Acidic side chains, hydrophobic side chains and glycines lie close together at this site on a DUF2442 domain-containing protein from Clostridium. A binder, here a nanobody, has to cover the nonpolar surface without leaving buried polar groups short of partners. All structures and binding effects described are computational predictions, with no experimental measurements behind them.

Target sequence: MVKEVIPKDDYILQLKLNTKEKILFDVKPYLNIGDFIILKDLKEFENFIADEGGVCWNCGVSLSWDTILK

Starting nanobody: EVQLVESGGGLVQAGGSLRLSCAASGFTFEILAMTWYRQAPGKEREWVAAILNSGLTVYADSVKGRFTISRDNSKNTVYLQMNSLKPEDTAVYYCNVKERVRPWKVNSYWGQGTQVTVSS

Structure prediction before any mutation:
């Protein structure tokens, strides 16, 4: 279960699991796909909500935990 | 029922201008973003420009300086002012609208498209 999501440099999301394990996820492969282009603006990249389903950015794009965690 | 109606397409000579409109209706919740895409024959759909509910505008490099996206919040209508048109701008232009239906869930809706043809 992902407990916390922290935006890092270079479009990386750091995921902290309830097991205290840290996972890094690279969003860069998505930045050329549709509205994900908006996330190139770092203020928009940092502007998200994370919950049980995944990460949902305020600009309206999202990635599920199935996608992020494989 | 959500409805998106695009208009303003047509035939124009290179160097000319067109203004596209997309009127959105039937939404229950706040609209987060309104976006223009385009698709030329035999090519993948290309993202063109977006405007967020904050007023932030973002453009593809290929259209920066020539296209201007704007929004009339009172009508839930987005406009794309296209200046200095080139034959490579020829495409069907599609409106996309994103609605936040839950704090962590966004629905995406597409219009039927409007043809833009730029002749040399």
């Amino acid at each position: 279960m992902v407990k916390e999501v922290i935006p890092k440099d270079d479009y990386i999301l750091q995921l902290k699991l309830n097991t205290k394990e840290k996972i890094l996820f690279d969003v860069k492969p998505y930045l050329n796909i549709g509205d994900f282009i908006i996330l190139k603006d770092l203020k928009e990249f940092e502007n998200f909500i994370a919950d049980e389903g995944g990460v949902c950015w305020n600009c309206g794009v999202s990635l599920s935990w199935d996608t992020i965690l494989k | 029922e959500v409805q998106l109606v695009e208009s303003g397409g047509g035939l124009v000579q290179a160097g000319g201008s067109l203004r596209l409109s997309c009127a959105a209706s039937g939404f229950t919740f706040e609209i987060l973003a309104m976006t223009w895409y385009r698709q030329a024959p035999g090519k993948e759909r290309e993202w063109v420009a977006a405007i967020l509910n904050s007023g932030l505008t973002v453009y593809a490099d290929s259209v920066k300086g020539r296209f201007t996206i704007s929004r009339d919040n009172s009508k839930n209508t987005v406009y794309l002012q296209m200046n200095s048109l080139k034959p490579e701008d020829t495409a069907v232009y599609y409106c996309n609208v994103k609605e936040r239906v839950r704090p962590w869930k966004v629905n995406s809706y597409w219009g039927q498209g409007t043809q833009v043809t730029v002749s040399s």

Numbering is sequential along each chain and follows no antibody scheme. Every mutation is made in the nanobody, and each candidate is compared with the parent, the best design so far.

## Candidate 1: positions 35 and 98

Threonine 35 to arginine in CDR1 is paired with lysine 98 to threonine in CDR3. The starting design has no reliable docked position, so their original contacts are unknown. Predicted binding is weaker. The candidate cannot be placed reliably either, leaving no structural explanation.

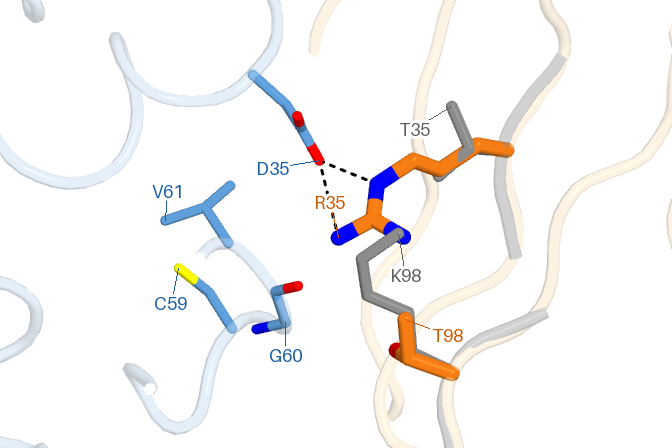
Threonine 35 to arginine and lysine 98 to threonine (old side chains gray, new orange) near target Asp35 and Cys59 (blue), with the old binder overlaid on the new pose. The close-ups each come from a single predicted structure, whose polar contacts are dashed; only those that persist from model to model count as bonds in the text.

## Candidate 2: position 52

Leucine 52 to valine shortens a CDR2 residue whose contacts are likewise unknown. Predicted affinity increases greatly, and this becomes the parent. The nanobody now has a defined pose, with Val52 against target Ile38. The shorter side chain may let the loop settle closer.

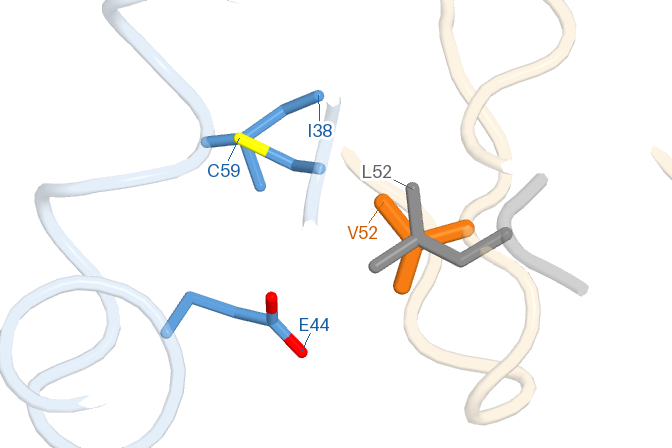
Leucine 52 to valine, with target Ile38, Glu44 and Cys59.

## Candidate 3: position 100

Arginine 100 to tyrosine replaces a CDR3 residue that hydrogen-bonds to target Asn58. The candidate is expected to be a weaker binder. Tyr100 finds no lasting partner, and binder Leu32 leaves target Cys59. A rigid ring probably cannot reproduce arginine's flexible reach.

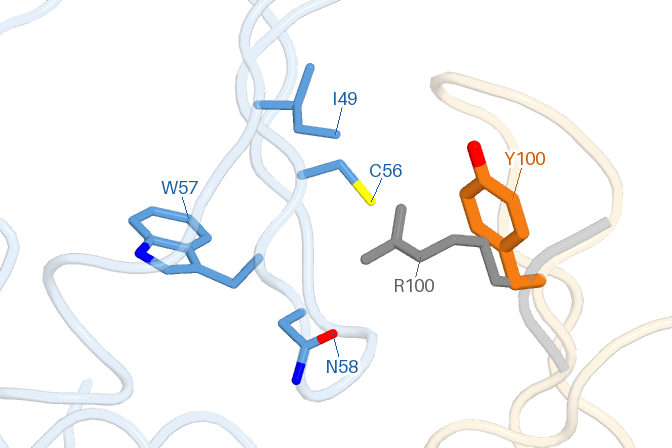
Arginine 100 to tyrosine, near target Cys56 and Asn58.

## Candidate 4: position 56

Leucine 56 to asparagine alters a CDR2 residue resting on target Asp41. Predicted affinity decreases. Asn56 hydrogen-bonds to target Glu44 and other contacts form, but binder Thr35 loses target Asp35 and binder Leu32 loses target Cys59. Those losses apparently outweigh the gains.

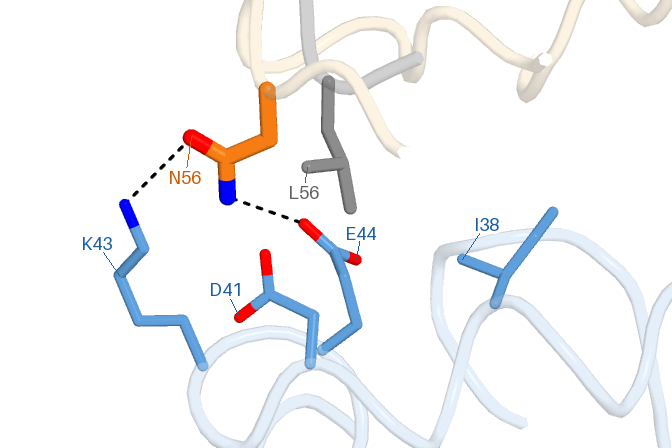
Leucine 56 to asparagine, beside target Asp41 and Glu44.

## Candidate 5: positions 53 and 100

Asparagine 53 to histidine in CDR2 accompanies arginine 100 to glutamine. In the parent, Asn53 grazes target Asn58 and Arg100 hydrogen-bonds to it. Predicted binding is much weaker, with no dependable pose. Losing the arginine's bond may contribute, but the two effects cannot be separated.

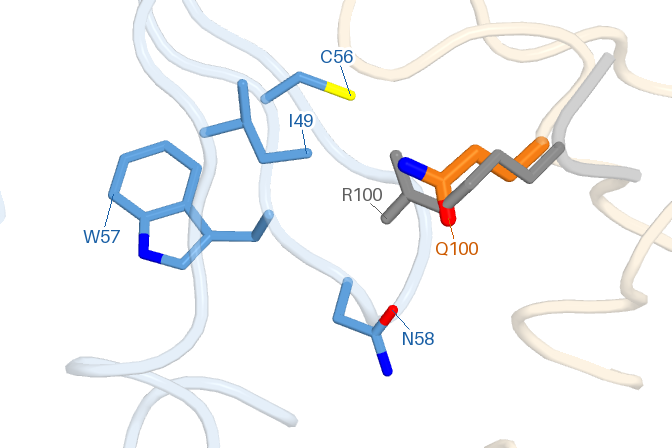
Arginine 100 to glutamine, overlaid on the parent's pose near target Cys56 and Asn58.

## Candidate 6: positions 35 and 54

The mutations are threonine 35 to histidine and, in CDR2, serine 54 to alanine. Thr35 sits against target Asp35 and hydrogen-bonds to it, while Ser54 bonds to target Glu44. Predicted affinity decreases sharply, and the pose becomes uncertain. Histidine may crowd the aspartate and alanine lacks a hydroxyl, so either could be responsible.

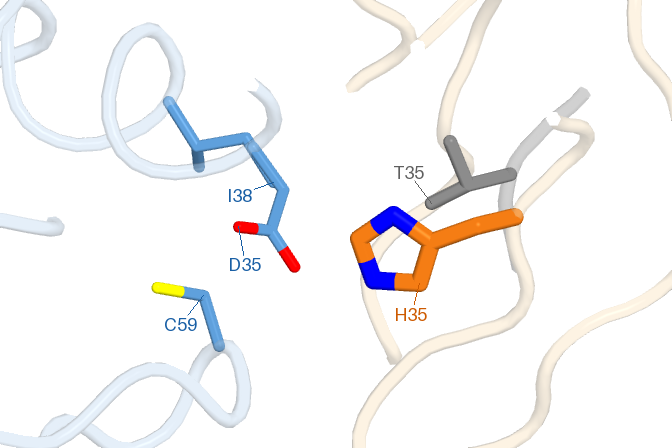
Threonine 35 to histidine, with target Asp35, Ile38 and Cys59.

## Candidate 7: position 33

Alanine 33 to serine adds a hydroxyl where CDR1 lightly touches target Asp35, Ile38 and Cys59. Predicted binding is essentially unchanged, and the parent stays. Ser33 hydrogen-bonds to the target Cys59 backbone, while target Asn58 trades its bond with binder Arg100 for one with binder Asn53. These changes may cancel out.

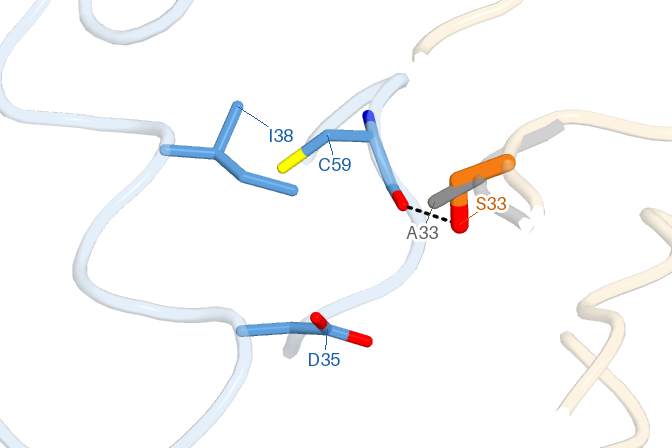
Alanine 33 to serine, with target Asp35, Ile38 and Cys59.

## Candidate 8: positions 33 and 104

Alanine 33 to threonine, at the same lightly contacting position, comes with tryptophan 104 to serine, where CDR3 lies against target Asp51. Predicted binding is stronger, and both mutations carry forward. Thr33 hydrogen-bonds to the target Cys59 backbone, and Ser104 to target Asp51. A hydroxyl plausibly suits that carboxylate better than a large ring, though this candidate alone cannot divide the credit.

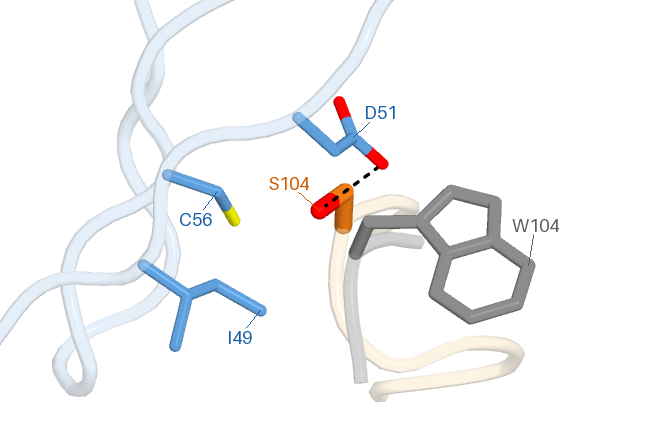
Tryptophan 104 to serine, beside target Ile49, Asp51 and Cys56.

## Candidate 9: position 32

Leucine 32 to isoleucine reshapes a CDR1 side chain packed against target Cys59. Predicted affinity increases, making this the parent. Ile32 only brushes target Asn58, Cys59 and Gly60, and binder Lys98 loses its packing against target Asp35. The contacts do not explain the gain.

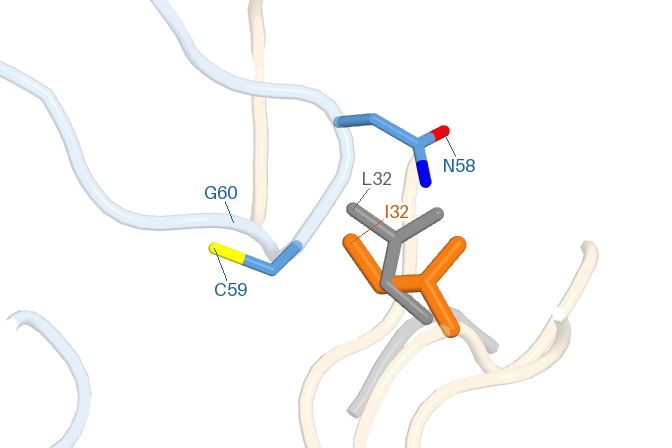
Leucine 32 to isoleucine, with target Asn58, Cys59 and Gly60.

## Candidate 10: position 104

Serine 104 to threonine adds a methyl to a residue that touches target Ile49 and hydrogen-bonds to target Asp51. Predicted affinity stays about level, so serine remains. Thr104 keeps both contacts and adds packing against target Asp51 and Cys56, suggesting that the extra surface is worth little.

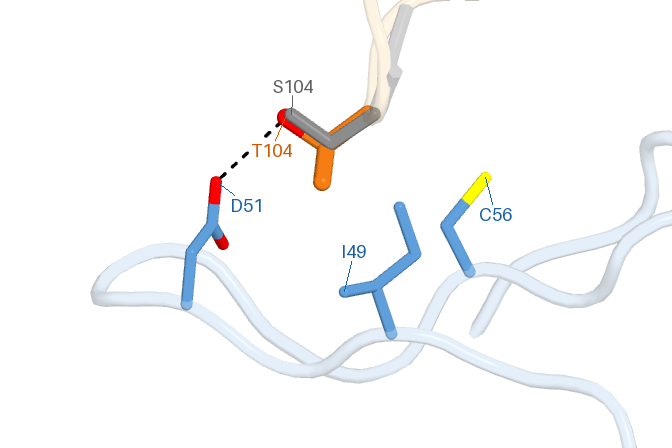
Serine 104 to threonine, beside target Ile49, Asp51 and Cys56.

## Candidate 11: positions 100 and 103

CDR3 receives arginine 100 to tyrosine and proline 103 to leucine. Arg100 hydrogen-bonds to the target Asn58 backbone, and Pro103 skims target Ile49 and Cys56. This is expected to be a much weaker binder. Tyr100 lies against target Ile49 and Cys56, and the Leu103 backbone bonds to target Asp51. Losing arginine probably hurts, as in candidate 3, and removing proline may loosen the loop.

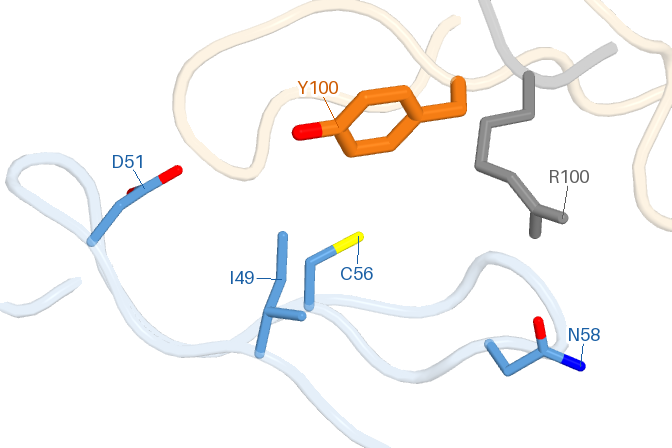
Arginine 100 to tyrosine, with target Ile49, Cys56 and Asn58.

## Candidate 12: positions 52 and 106

Valine 52 to glutamate is combined with valine 106 to isoleucine in CDR3. Val52 contacts target Ile38 and Cys59, while Val106 covers target Gly60. Predicted binding is far weaker, and no reliable pose emerges. Placing a charge against a hydrophobic patch flanked by acids is a likely cause, although neither mutation is tested alone.

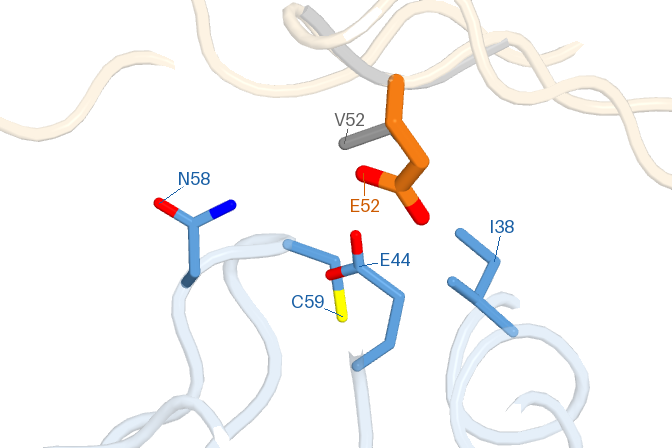
Valine 52 to glutamate, overlaid on the parent's pose near target Ile38, Glu44 and Cys59.

## Candidate 13: position 50

Alanine 50 to serine changes a CDR2 residue nestled against target Ile38. Predicted affinity decreases. Ser50 keeps that contact, but binder Thr35 loses its packing against target Asp35. The hydroxyl probably gives up water without finding a polar partner.

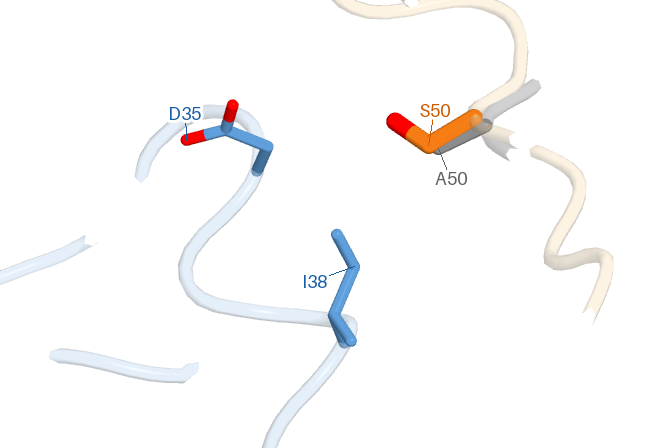
Alanine 50 to serine, with target Asp35 and Ile38.

## Candidate 14: position 33

Threonine 33 to alanine reverts the residue that hydrogen-bonds to the target Cys59 backbone. Predicted binding is weaker. Ala33 hardly reaches that cysteine. This isolates a contribution from Thr33, plausibly its hydrogen bond together with its branched shape, since serine made the bond earlier without a net gain.

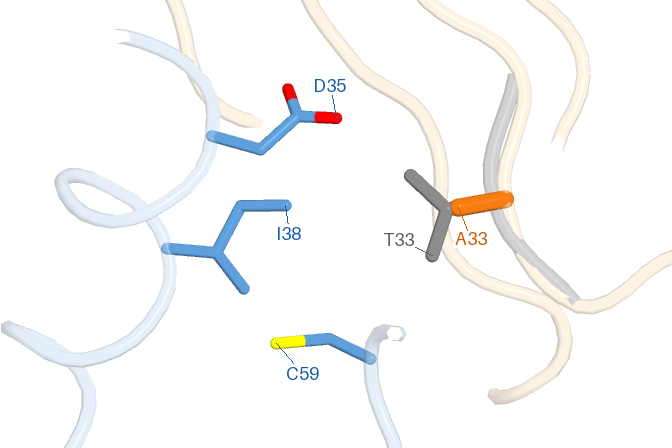
Threonine 33 to alanine, near target Asp35, Ile38 and Cys59.

## Candidate 15: position 52

Valine 52 to isoleucine enlarges the side chain touching target Ile38 and Cys59. The candidate is expected to bind about as well, and valine stays. Ile52 contacts target Ile38 and Glu44. Both residues branch next to the backbone, unlike leucine, so shape may matter more than size.

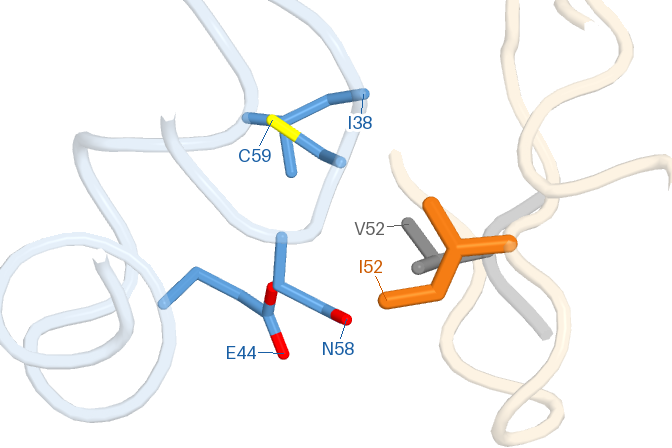
Valine 52 to isoleucine, with target Ile38, Glu44 and Cys59.

## Candidate 16: position 33

Threonine 33 to methionine puts a long side chain in place of the one bonded to the target Cys59 backbone. Predicted affinity decreases greatly. Met33 touches target Asp35, Ile38 and Cys59 without that bond, and despite gains elsewhere, binder Thr35, Ala50 and Val52 each lose packing. Methionine seems to wedge the surfaces apart.

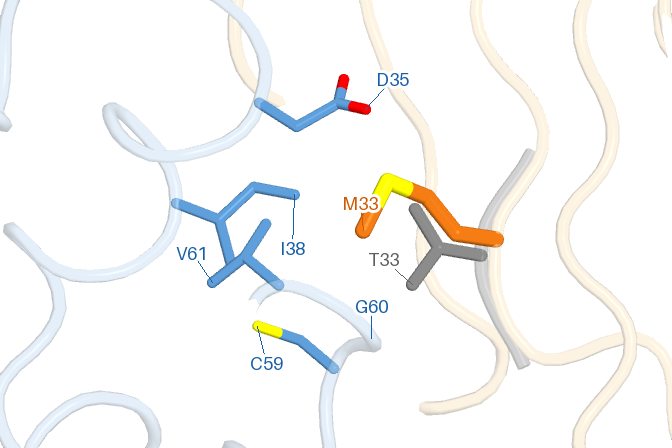
Threonine 33 to methionine, among target Asp35, Ile38 and Cys59.

## Candidate 17: position 53

Asparagine 53 to tyrosine replaces a residue in marginal contact with target Asn58. A weaker binder is expected. Tyr53 makes no persistent contact, although binder Val58 now meets target Ile37. The contacts offer no clear reason for the decline.

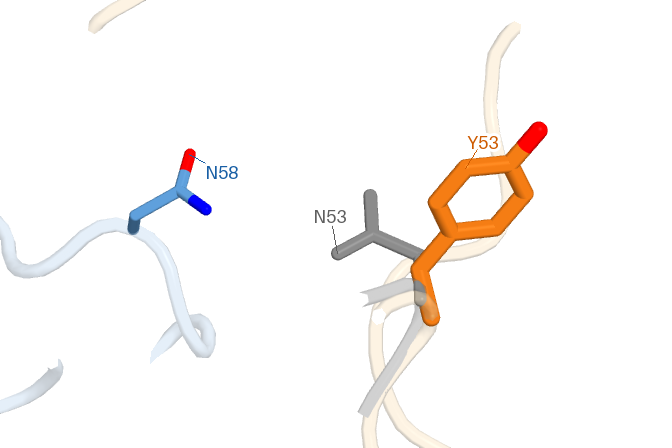
Asparagine 53 to tyrosine, with target Asn58.

## Candidate 18: position 32

Isoleucine 32 to tyrosine introduces a ring where the parent brushes target Asn58, Cys59 and Gly60. Predicted binding is much weaker. Tyr32 has no stable target partner. Some contacts form elsewhere, but binder Val52, Leu56 and Arg100 lose theirs with target Cys59, Glu44 and Asn58, respectively. The ring may displace the neighbouring loops.

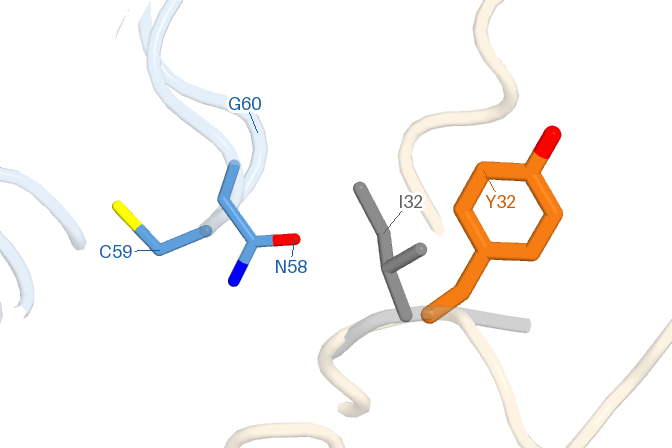
Isoleucine 32 to tyrosine, near target Asn58, Cys59 and Gly60.

## The resulting design

Candidate 9 is the best overall, with predicted binding much stronger than the starting design's and a confidently modelled interface. It carries leucine 32 to isoleucine, alanine 33 to threonine, leucine 52 to valine and tryptophan 104 to serine.

Final sequence: EVQLVESGGGLVQAGGSLRLSCAASGFTFEIITMTWYRQAPGKEREWVAAIVNSGLTVYADSVKGRFTISRDNSKNTVYLQMNSLKPEDTAVYYCNVKERVRPSKVNSYWGQGTQVTVSS

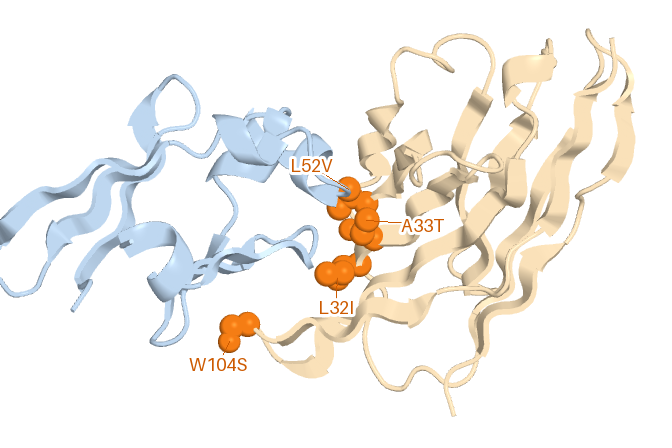
The final complex, with the target pale blue, the binder pale orange and side chains that differ from the start as orange spheres.

## What the target wants

The predictions favor compact nonpolar side chains around target Ile38: alanine at binder position 50 and valine or isoleucine at 52, alongside Val58. Target Asp35 takes polar partners, with hydrogen bonds from binder Thr35 and framework Trp47 and a salt bridge from binder Lys98. Framework Tyr37 and Trp47 cover target Gly34, and binder Val106 covers target Gly60, though none of these Asp35 or glycine partners is tested alone.

Elsewhere, the models favor binder Thr33 and Arg100 bonding to the backbones of target Cys59 and Asn58, serine or threonine at 104 facing target Asp51, leucine at 56 against target Asp41 and Glu44, and isoleucine at 32. They disfavor tyrosine at 32, 53 or 100, a long side chain at 33, polar replacements at 50 or 56, and probably a negative charge at 52. Above all, they argue against adding contacts at the expense of the close fit around target Asp35, Ile38 and Cys59.